A site made largely of polar loops offers a binder little oily surface to bury. Much of the grip has to come from hydrogen bonds, which demand precise geometry and must repay the cost of displacing water. That is the problem a nanobody faces on this phage tail fibre protein N-terminal domain-containing protein.

Target sequence: MSVEKNKNVIITKKAREKLVKARAGAIQLPKIAGMAFGNGGVEADGTVKPPIDTQNGLTNELFRKEVDGYSFPADTTCRYECTLAENELVGEEISEIGLYDEEGDIVCIKTFMRKGKDDDVEQTYTLDDIF

Starting nanobody: QVQLVESGGGLVQAGGSLRLSCAASGSISRVNDMGWYRQAPGKQREVVATSNIYGETNYADSVKGRFTISRDNDKNTVDLQMNNLKPEDTADYYCRALVLTRSRKWGYYWGQGTQVTVSS

Structure prediction before any mutation:
């Protein structure tokens, strides 16, 4: 399988554990429930910090909420969308997001350059779950 | 209803130690992340230390080696042992927890805060 390498995106160790157990029939794979948002995706100097491949959570999770929905832009890709309302995370500098499942565990993490959240704007984020 | 209650703040001389404690109670099914944040006068709130349910911890660079976060999942408590305190550690300290309530809703909850003052 050929997968584009992106150092700023990982599947968490906990998610990989759940996937192998679900394939073996030992558990039922929990559904994706929501998206989590944080400001720990950059170093103090603003450099994007790649997640560690054994990492299970955001560096500094600030907020989480249920996804608005999902779509399948390709056969092995599920795209989840989550919109921050005008009054959510006002004044924060967002630099990391993750998907969480029904058990509350983060399944994937993406880090990026700081994005400020103002009080007069909605912001929509997407994160793809790719095999 | 979920409540977080902090204790252990106070006045201490530089070089001293304090132990902060935070207990979560109420309509709790599960507590995931717990952590300590602080806000000094005129400054933005910053993360001090966090601990997730798997024992992974993160510390602000300014406190690494001096502060230790620990938690007791049976009591739903998180402590912050603060050693070798400096005047720049003076702030209001807040506990925060990610909680699954008995109504199956995830949410972040905050304590009211406890003041730490480090005199020179």
């Amino acid at each position: 399988m050929s997968v584009e390498k992106n150092k700023n995106v990982i599947i968490t160790k906990k998610a990989r554990e759940k996937l192998v157990k679900a394939r073996a029939g030992a558990i039922q794979l929990p559904k994706i429930a929501g998206m989590a948002f944080g400001n720990g995706g950059v170093e103090a100097d603003g450099t994007v910090k790649p997640p560690i491949d054994t990492q299970n959570g955001l560096t500094n999770e600030l907020f989480r909420k249920e996804v608005d929905g999902y779509s399948f832009p390709a056969d092995t890709t599920c795209r989840y969308e989550c919109t921050l309302a005008e009054n959510e995370l006002v004044g924060e500098e967002i630099s990391e997001i993750g998907l969480y499942d029904e058990e509350g565990d983060i399944v994937c993490i993406k880090t990026f350059m700081r994005k400020g959240k103002d009080d007069d704007v909605e912001q929509t984020y997407t994160l793809d779950d790719i095999f | 209803q979920v409540q977080l209650v902090e204790s252990g703040g106070g006045l201490v001389q530089a070089g001293g130690s304090l132990r902060l404690s935070c207990a979560a109670s109420g309509s709790i099914s599960r507590v995931n992340d717990m952590g300590w944040y602080r806000q000094a006068p005129g400054k933005q709130r910053e993360v001090v230390a966090t601990s997730n349910i798997y024992g992974e911890t993160n510390y602000a660079d300014s406190v690494k080696g001096r502060f230790t976060i620990s938690r007791d999942n049976d009591k739903n408590t998180v402590d912050l042992q603060m050693n070798n305190l400096k005047p720049e550690d003076t702030a209001d300290y807040y506990c925060r927890a990610l909680v699954l309530t008995r109504s199956r809703k995830w949410g972040y909850y905050w304590g009211q805060g406890t003041q730490v003052t480090v005199s020179s």

Every structure here, and every gain, loss or lack of effect, is a computational estimate rather than a measurement. Residues are numbered sequentially along each chain, not by an antibody scheme.

The site centres on the target's loop from Thr54 to Glu61 and the strand from Leu62 to Arg64, with an acidic loop around Asp105 nearby. Each swap is made on the best design so far, called the reference.

## Step 1: E56L

With E56L in CDR2, predicted affinity decreases sharply. The binder's Glu56 lies against the target's Asn56 and hydrogen-bonds to both its side chain and its backbone. Leucine cannot make those bonds, a likely reason why the variant has no reliable docked position.

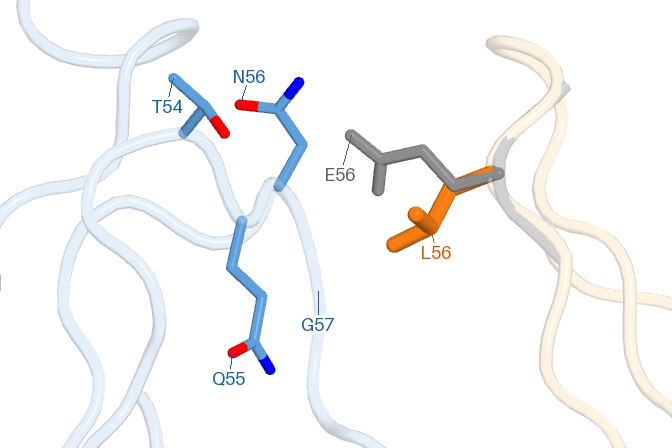
E56L beside target Thr54, Gln55, Asn56 and Gly57, with the old side chain gray, the new one orange and target residues blue. Only one of the repeated predictions is pictured each time, with dashes for its possible hydrogen bonds; the description keeps to bonds found in a majority of the models.

## Step 2: Y54G

Y54G, also in CDR2, is predicted to bind far worse. The binder's Tyr54 rests against the target's Lys14 and Asn56 and hydrogen-bonds to Asp105, linking separate parts of the site. Glycine removes ring and hydroxyl together, and the model cannot place the variant with confidence.

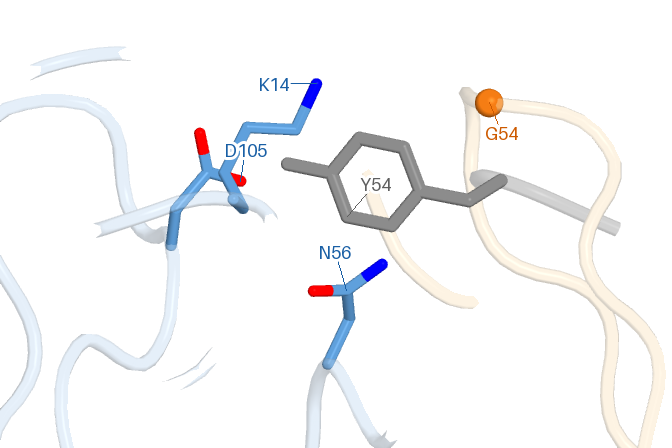
Y54G with target Lys14, Asn56 and Asp105.

## Step 3: Y108R

Y108R in CDR3 is expected to enhance affinity, and it becomes the reference. Tyr108 hydrogen-bonds to the target's Glu61 and touches Glu61, Leu62 and Phe63. Arginine keeps the Leu62 contact and reaches Glu92, forming a salt bridge.

The rest of the interface adjusts. The binder's Asp33 and Thr50 gain hydrogen bonds to the backbone of target Glu61 and Thr59, respectively. Meanwhile, binder Val47 leaves Asn60, Glu56 loses its bond to the Asn56 side chain, and Arg96 loses its bond to the Leu62 backbone. The gain may owe as much to this resettling as to the salt bridge.

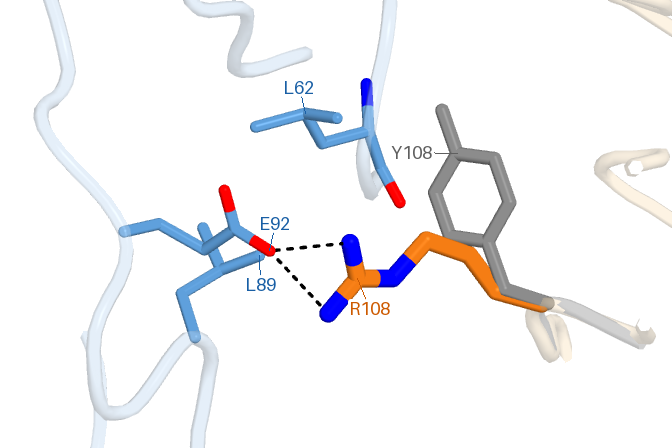
Y108R with target Leu62, Leu89 and Glu92, the old binder superimposed on the new pose.

## Step 4: N58L

After N58L in CDR2, the design is less likely to bind, by the model. The binder's Asn58 touches target Thr59, and leucine extends that contact to Asn60. However, binder Thr50 loses its hydrogen bond to the Thr59 backbone, and the extra nonpolar contact on this polar loop apparently does not compensate.

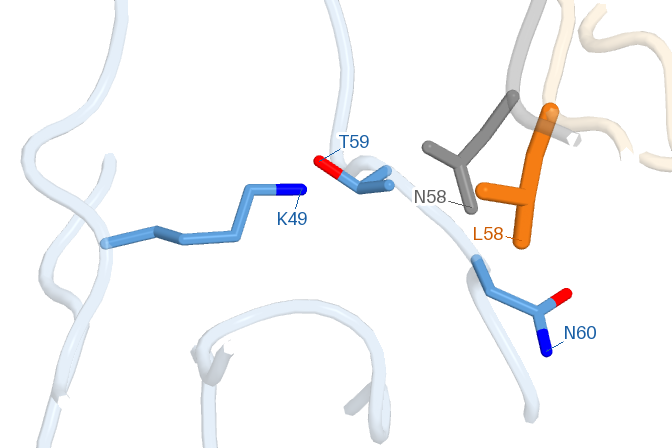
N58L near target Lys49, Thr59 and Asn60.

## Step 5: R30K

R30K in CDR1 lowers predicted affinity. Lysine keeps the charge and Arg30's hydrogen bond to the backbone of target Glu103, but gives up the contact with Gly104. Elsewhere, binder Glu56 loses touch with Gln55, and Leu98 with Leu62. Arginine's broad, flat tip may seat the binder better than a compact amine does.

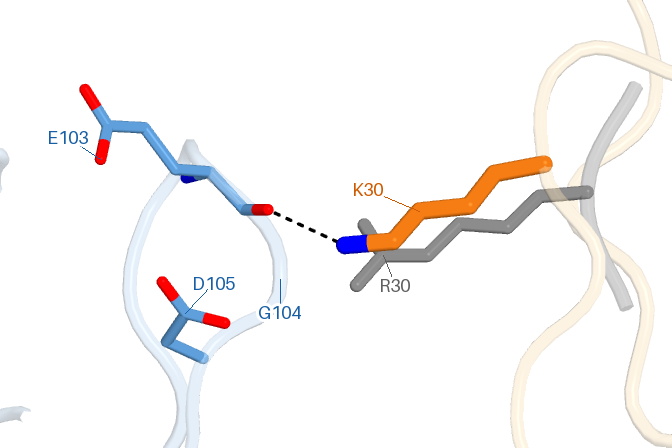
R30K beside target Glu103, Gly104 and Asp105.

## Step 6: Y54I

Y54I is expected to reduce affinity greatly. In the reference, Tyr54 lies against target Lys14, Asn56 and Gly57 and still bonds to Asp105. Isoleucine supplies hydrophobic bulk, but it is shorter, branches near the backbone and has no hydroxyl. No dependable pose emerges.

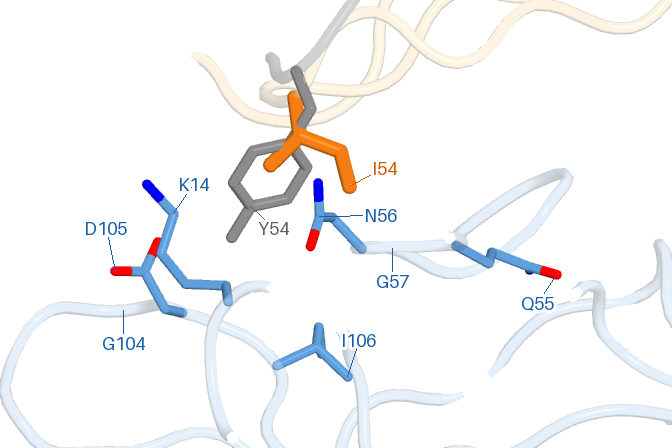
Y54I, overlaid on the earlier pose, among target Lys14, Gln55, Asn56, Gly57, Gly104, Asp105 and Ile106.

## Step 7: Y54L

With Y54L, the nanobody is predicted to bind much worse, and its placement is again uncertain. Leucine branches farther from the backbone than isoleucine, so that branching is unlikely to be the whole problem. Neither offers a flat ring or a donor for target Asp105.

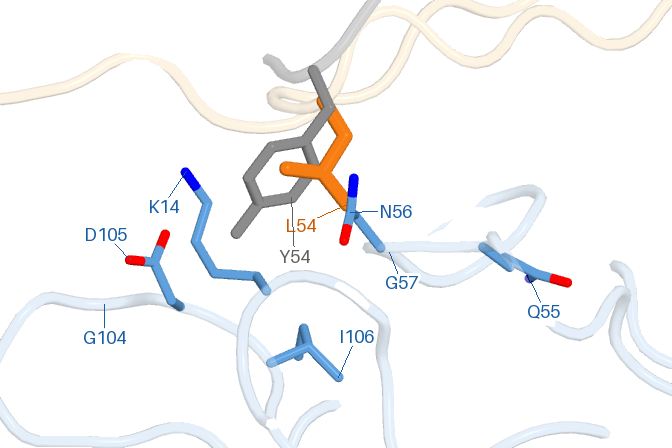
Y54L, overlaid on the earlier pose, among target Lys14, Gln55, Asn56, Gly57, Gly104, Asp105 and Ile106.

## Step 8: E56Q

E56Q brings a large decrease in predicted affinity. The reference's Glu56 nestles against target Gln55 and Asn56 and hydrogen-bonds to the backbone of Asn56 and Gly57. Glutamine has nearly the same shape, yet yields no trustworthy complex. This suggests that the loop's backbone NH groups need a charged carboxylate, a stronger acceptor than a neutral amide.

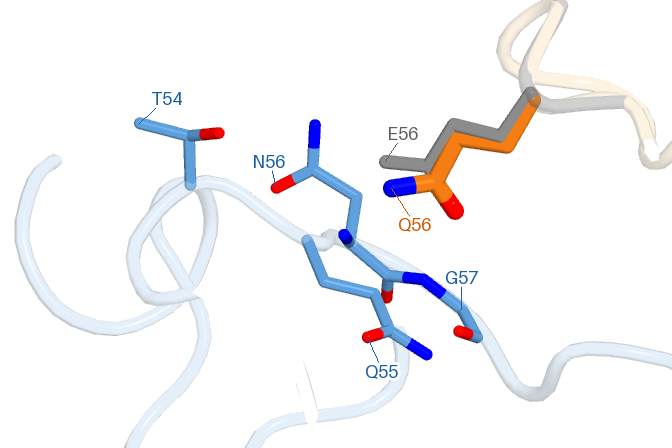
E56Q, overlaid on the earlier pose, with target Thr54, Gln55, Asn56 and Gly57.

## Step 9: Y54S

Y54S makes binding far less likely, by the model, which finds no settled arrangement. Serine has a hydroxyl, but presumably holds it too close to the backbone to reach target Asp105, and it cannot cover Asn56 and Gly57 as the ring does. The position seems to need reach and polarity together.

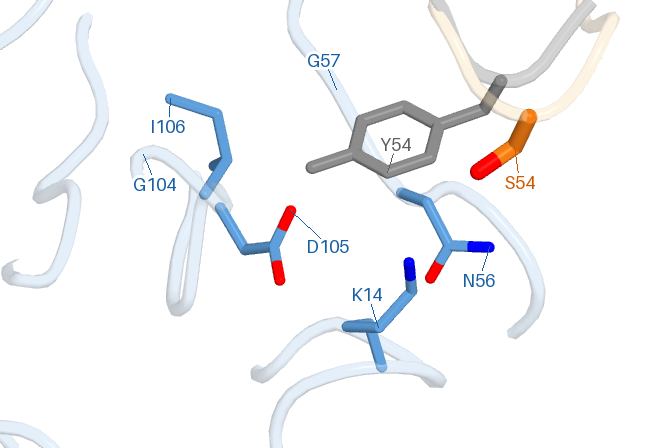
Y54S among target Lys14, Asn56, Gly57, Gly104, Asp105 and Ile106.

## Step 10: E56D

For E56D, predicted affinity falls steeply and the docking becomes unreliable. Aspartate keeps the carboxylate on a chain one methylene shorter, which probably leaves it short of the backbone of target Asn56 and Gly57. Charge alone does not appear to be enough.

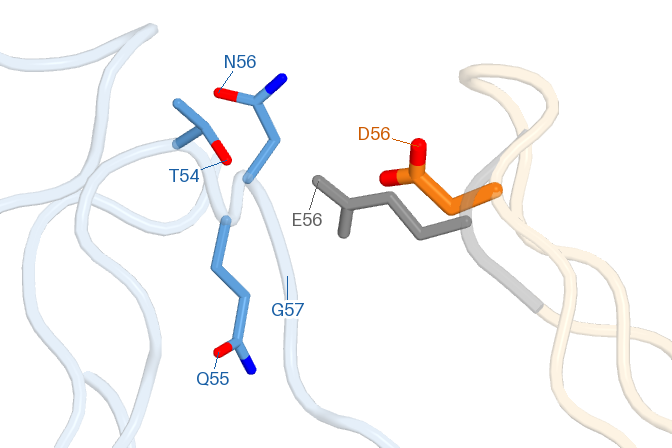
E56D beside target Thr54, Gln55, Asn56 and Gly57.

## Step 11: E56R

E56R is predicted to bind far worse. Arginine is longer than glutamate, opposite in charge and a hydrogen-bond donor, so it is poorly suited to facing the target loop's NH groups. The model gives no convincing pose, consistent with a need for both glutamate's charge and its length.

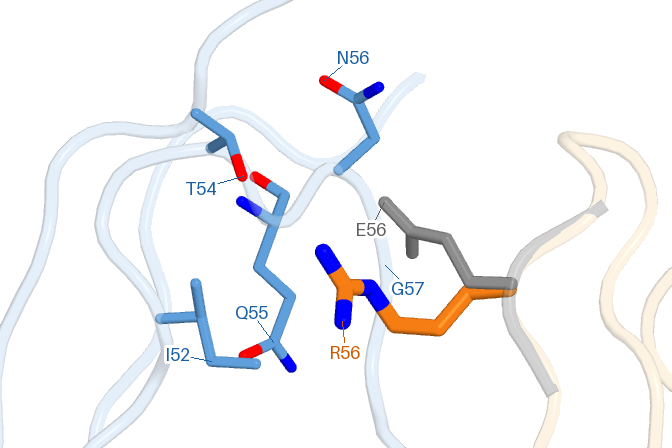
E56R, overlaid on the earlier pose, with target Ile52, Thr54, Gln55, Asn56 and Gly57.

## Step 12: W106D

W106D in CDR3 is expected to reduce affinity. In the reference, Trp106 leans against target Arg64. Aspartate might seem a natural partner for arginine, but it makes no persistent contact with the target. Binder Arg30 gains a salt bridge to Asp105, which apparently cannot make up for losing the broad indole surface.

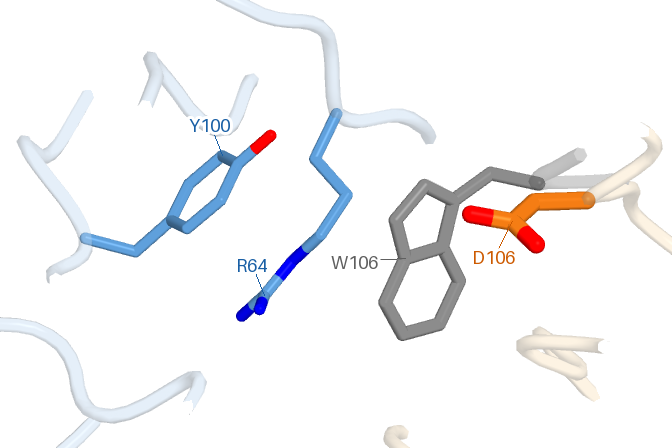
W106D near target Arg64 and Tyr100.

## Step 13: R108K

With R108K, predicted affinity decreases greatly. The binder's Arg108 touches target Leu62 and pairs with Glu92. Lysine could in principle pair too, yet the variant cannot be positioned reliably. Positive charge is evidently not sufficient, and the contacts do not explain so large a drop.

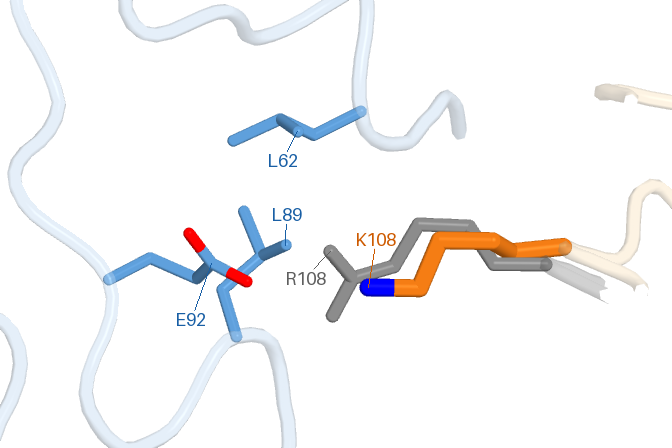
R108K with target Leu62, Leu89 and Glu92.

## Step 14: R108G

R108G is predicted to bind far better, and it becomes the reference. Glycine gives up the Glu92 salt bridge and the Leu62 contact, and makes no lasting contact of its own. Instead, the binder's Arg96 settles against target Leu62 and recovers its hydrogen bond to that residue's backbone.

Removing the side chain may give CDR3 the room or flexibility to sit better on the strand. That is only an inference: Arg96 also makes this bond in the starting design, so the bond alone cannot explain the gain.

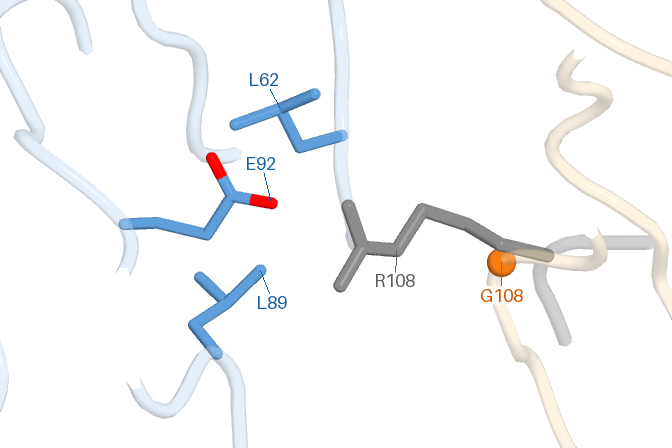
R108G with target Leu62, Leu89 and Glu92.

## Step 15: N52Q

N52Q in CDR2 is expected to reduce affinity severely. The binder's Asn52 hydrogen-bonds to the backbone of target Leu58. Glutamine carries the same amide one methylene farther out, where it may overshoot its partner or crowd the loop, and the pose becomes uncertain.

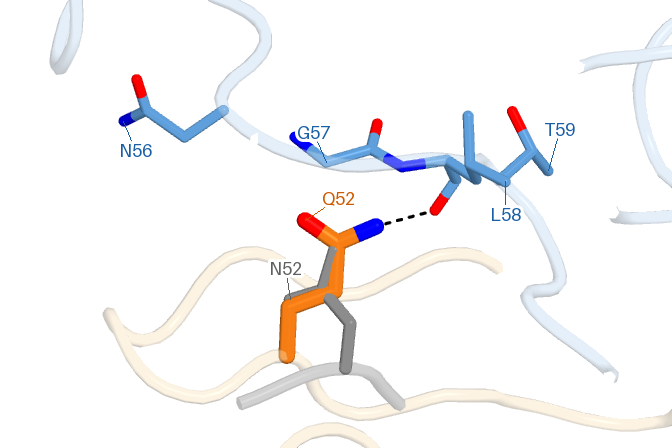
N52Q beside target Asn56, Gly57, Leu58 and Thr59.

## What the target wants

The best design comes from step 14 and differs from the start only by Y108G. It is predicted to bind far better than the starting nanobody, with a confidently modelled interface.

Final sequence: QVQLVESGGGLVQAGGSLRLSCAASGSISRVNDMGWYRQAPGKQREVVATSNIYGETNYADSVKGRFTISRDNDKNTVDLQMNNLKPEDTADYYCRALVLTRSRKWGGYWGQGTQVTVSS

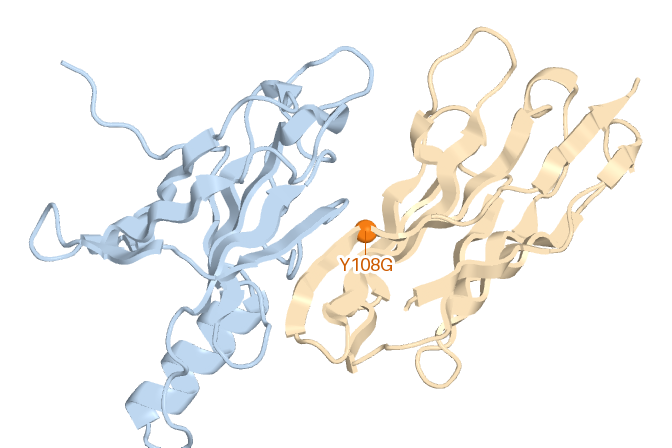
The final complex, with the target pale blue, the binder pale orange and the changed position shown as orange spheres.

The predictions favor a CDR2 that matches the target's loop backbone precisely. That means glutamate at binder position 56 for Asn56 and Gly57, asparagine at 52 for Leu58, and tyrosine at 54 to cover the loop and reach Asp105. Binder Asn58, which bonds to target Lys49 in the final model, is preferred to leucine. Binder Thr50, Tyr37 and Asp33 add hydrogen bonds to target Thr59, Asn60 and Glu61, respectively, though none is varied here.

Along the target's strand, CDR3 contributes Arg96 at Leu62, Leu98 across Glu61 to Phe63, and the large aromatic Trp106 against Phe63 and Arg64. Glycine is the best of the residues tried at binder position 108. At position 30, arginine fares better than lysine, although it makes no steady contact in the final model.

The predictions argue against replacing CDR2's polar groups with aliphatic ones, altering their reach by even one methylene, or assuming that a like charge is an equivalent residue. They also show that a salt bridge can be worth giving up when the design as a whole is modelled to fit better without it.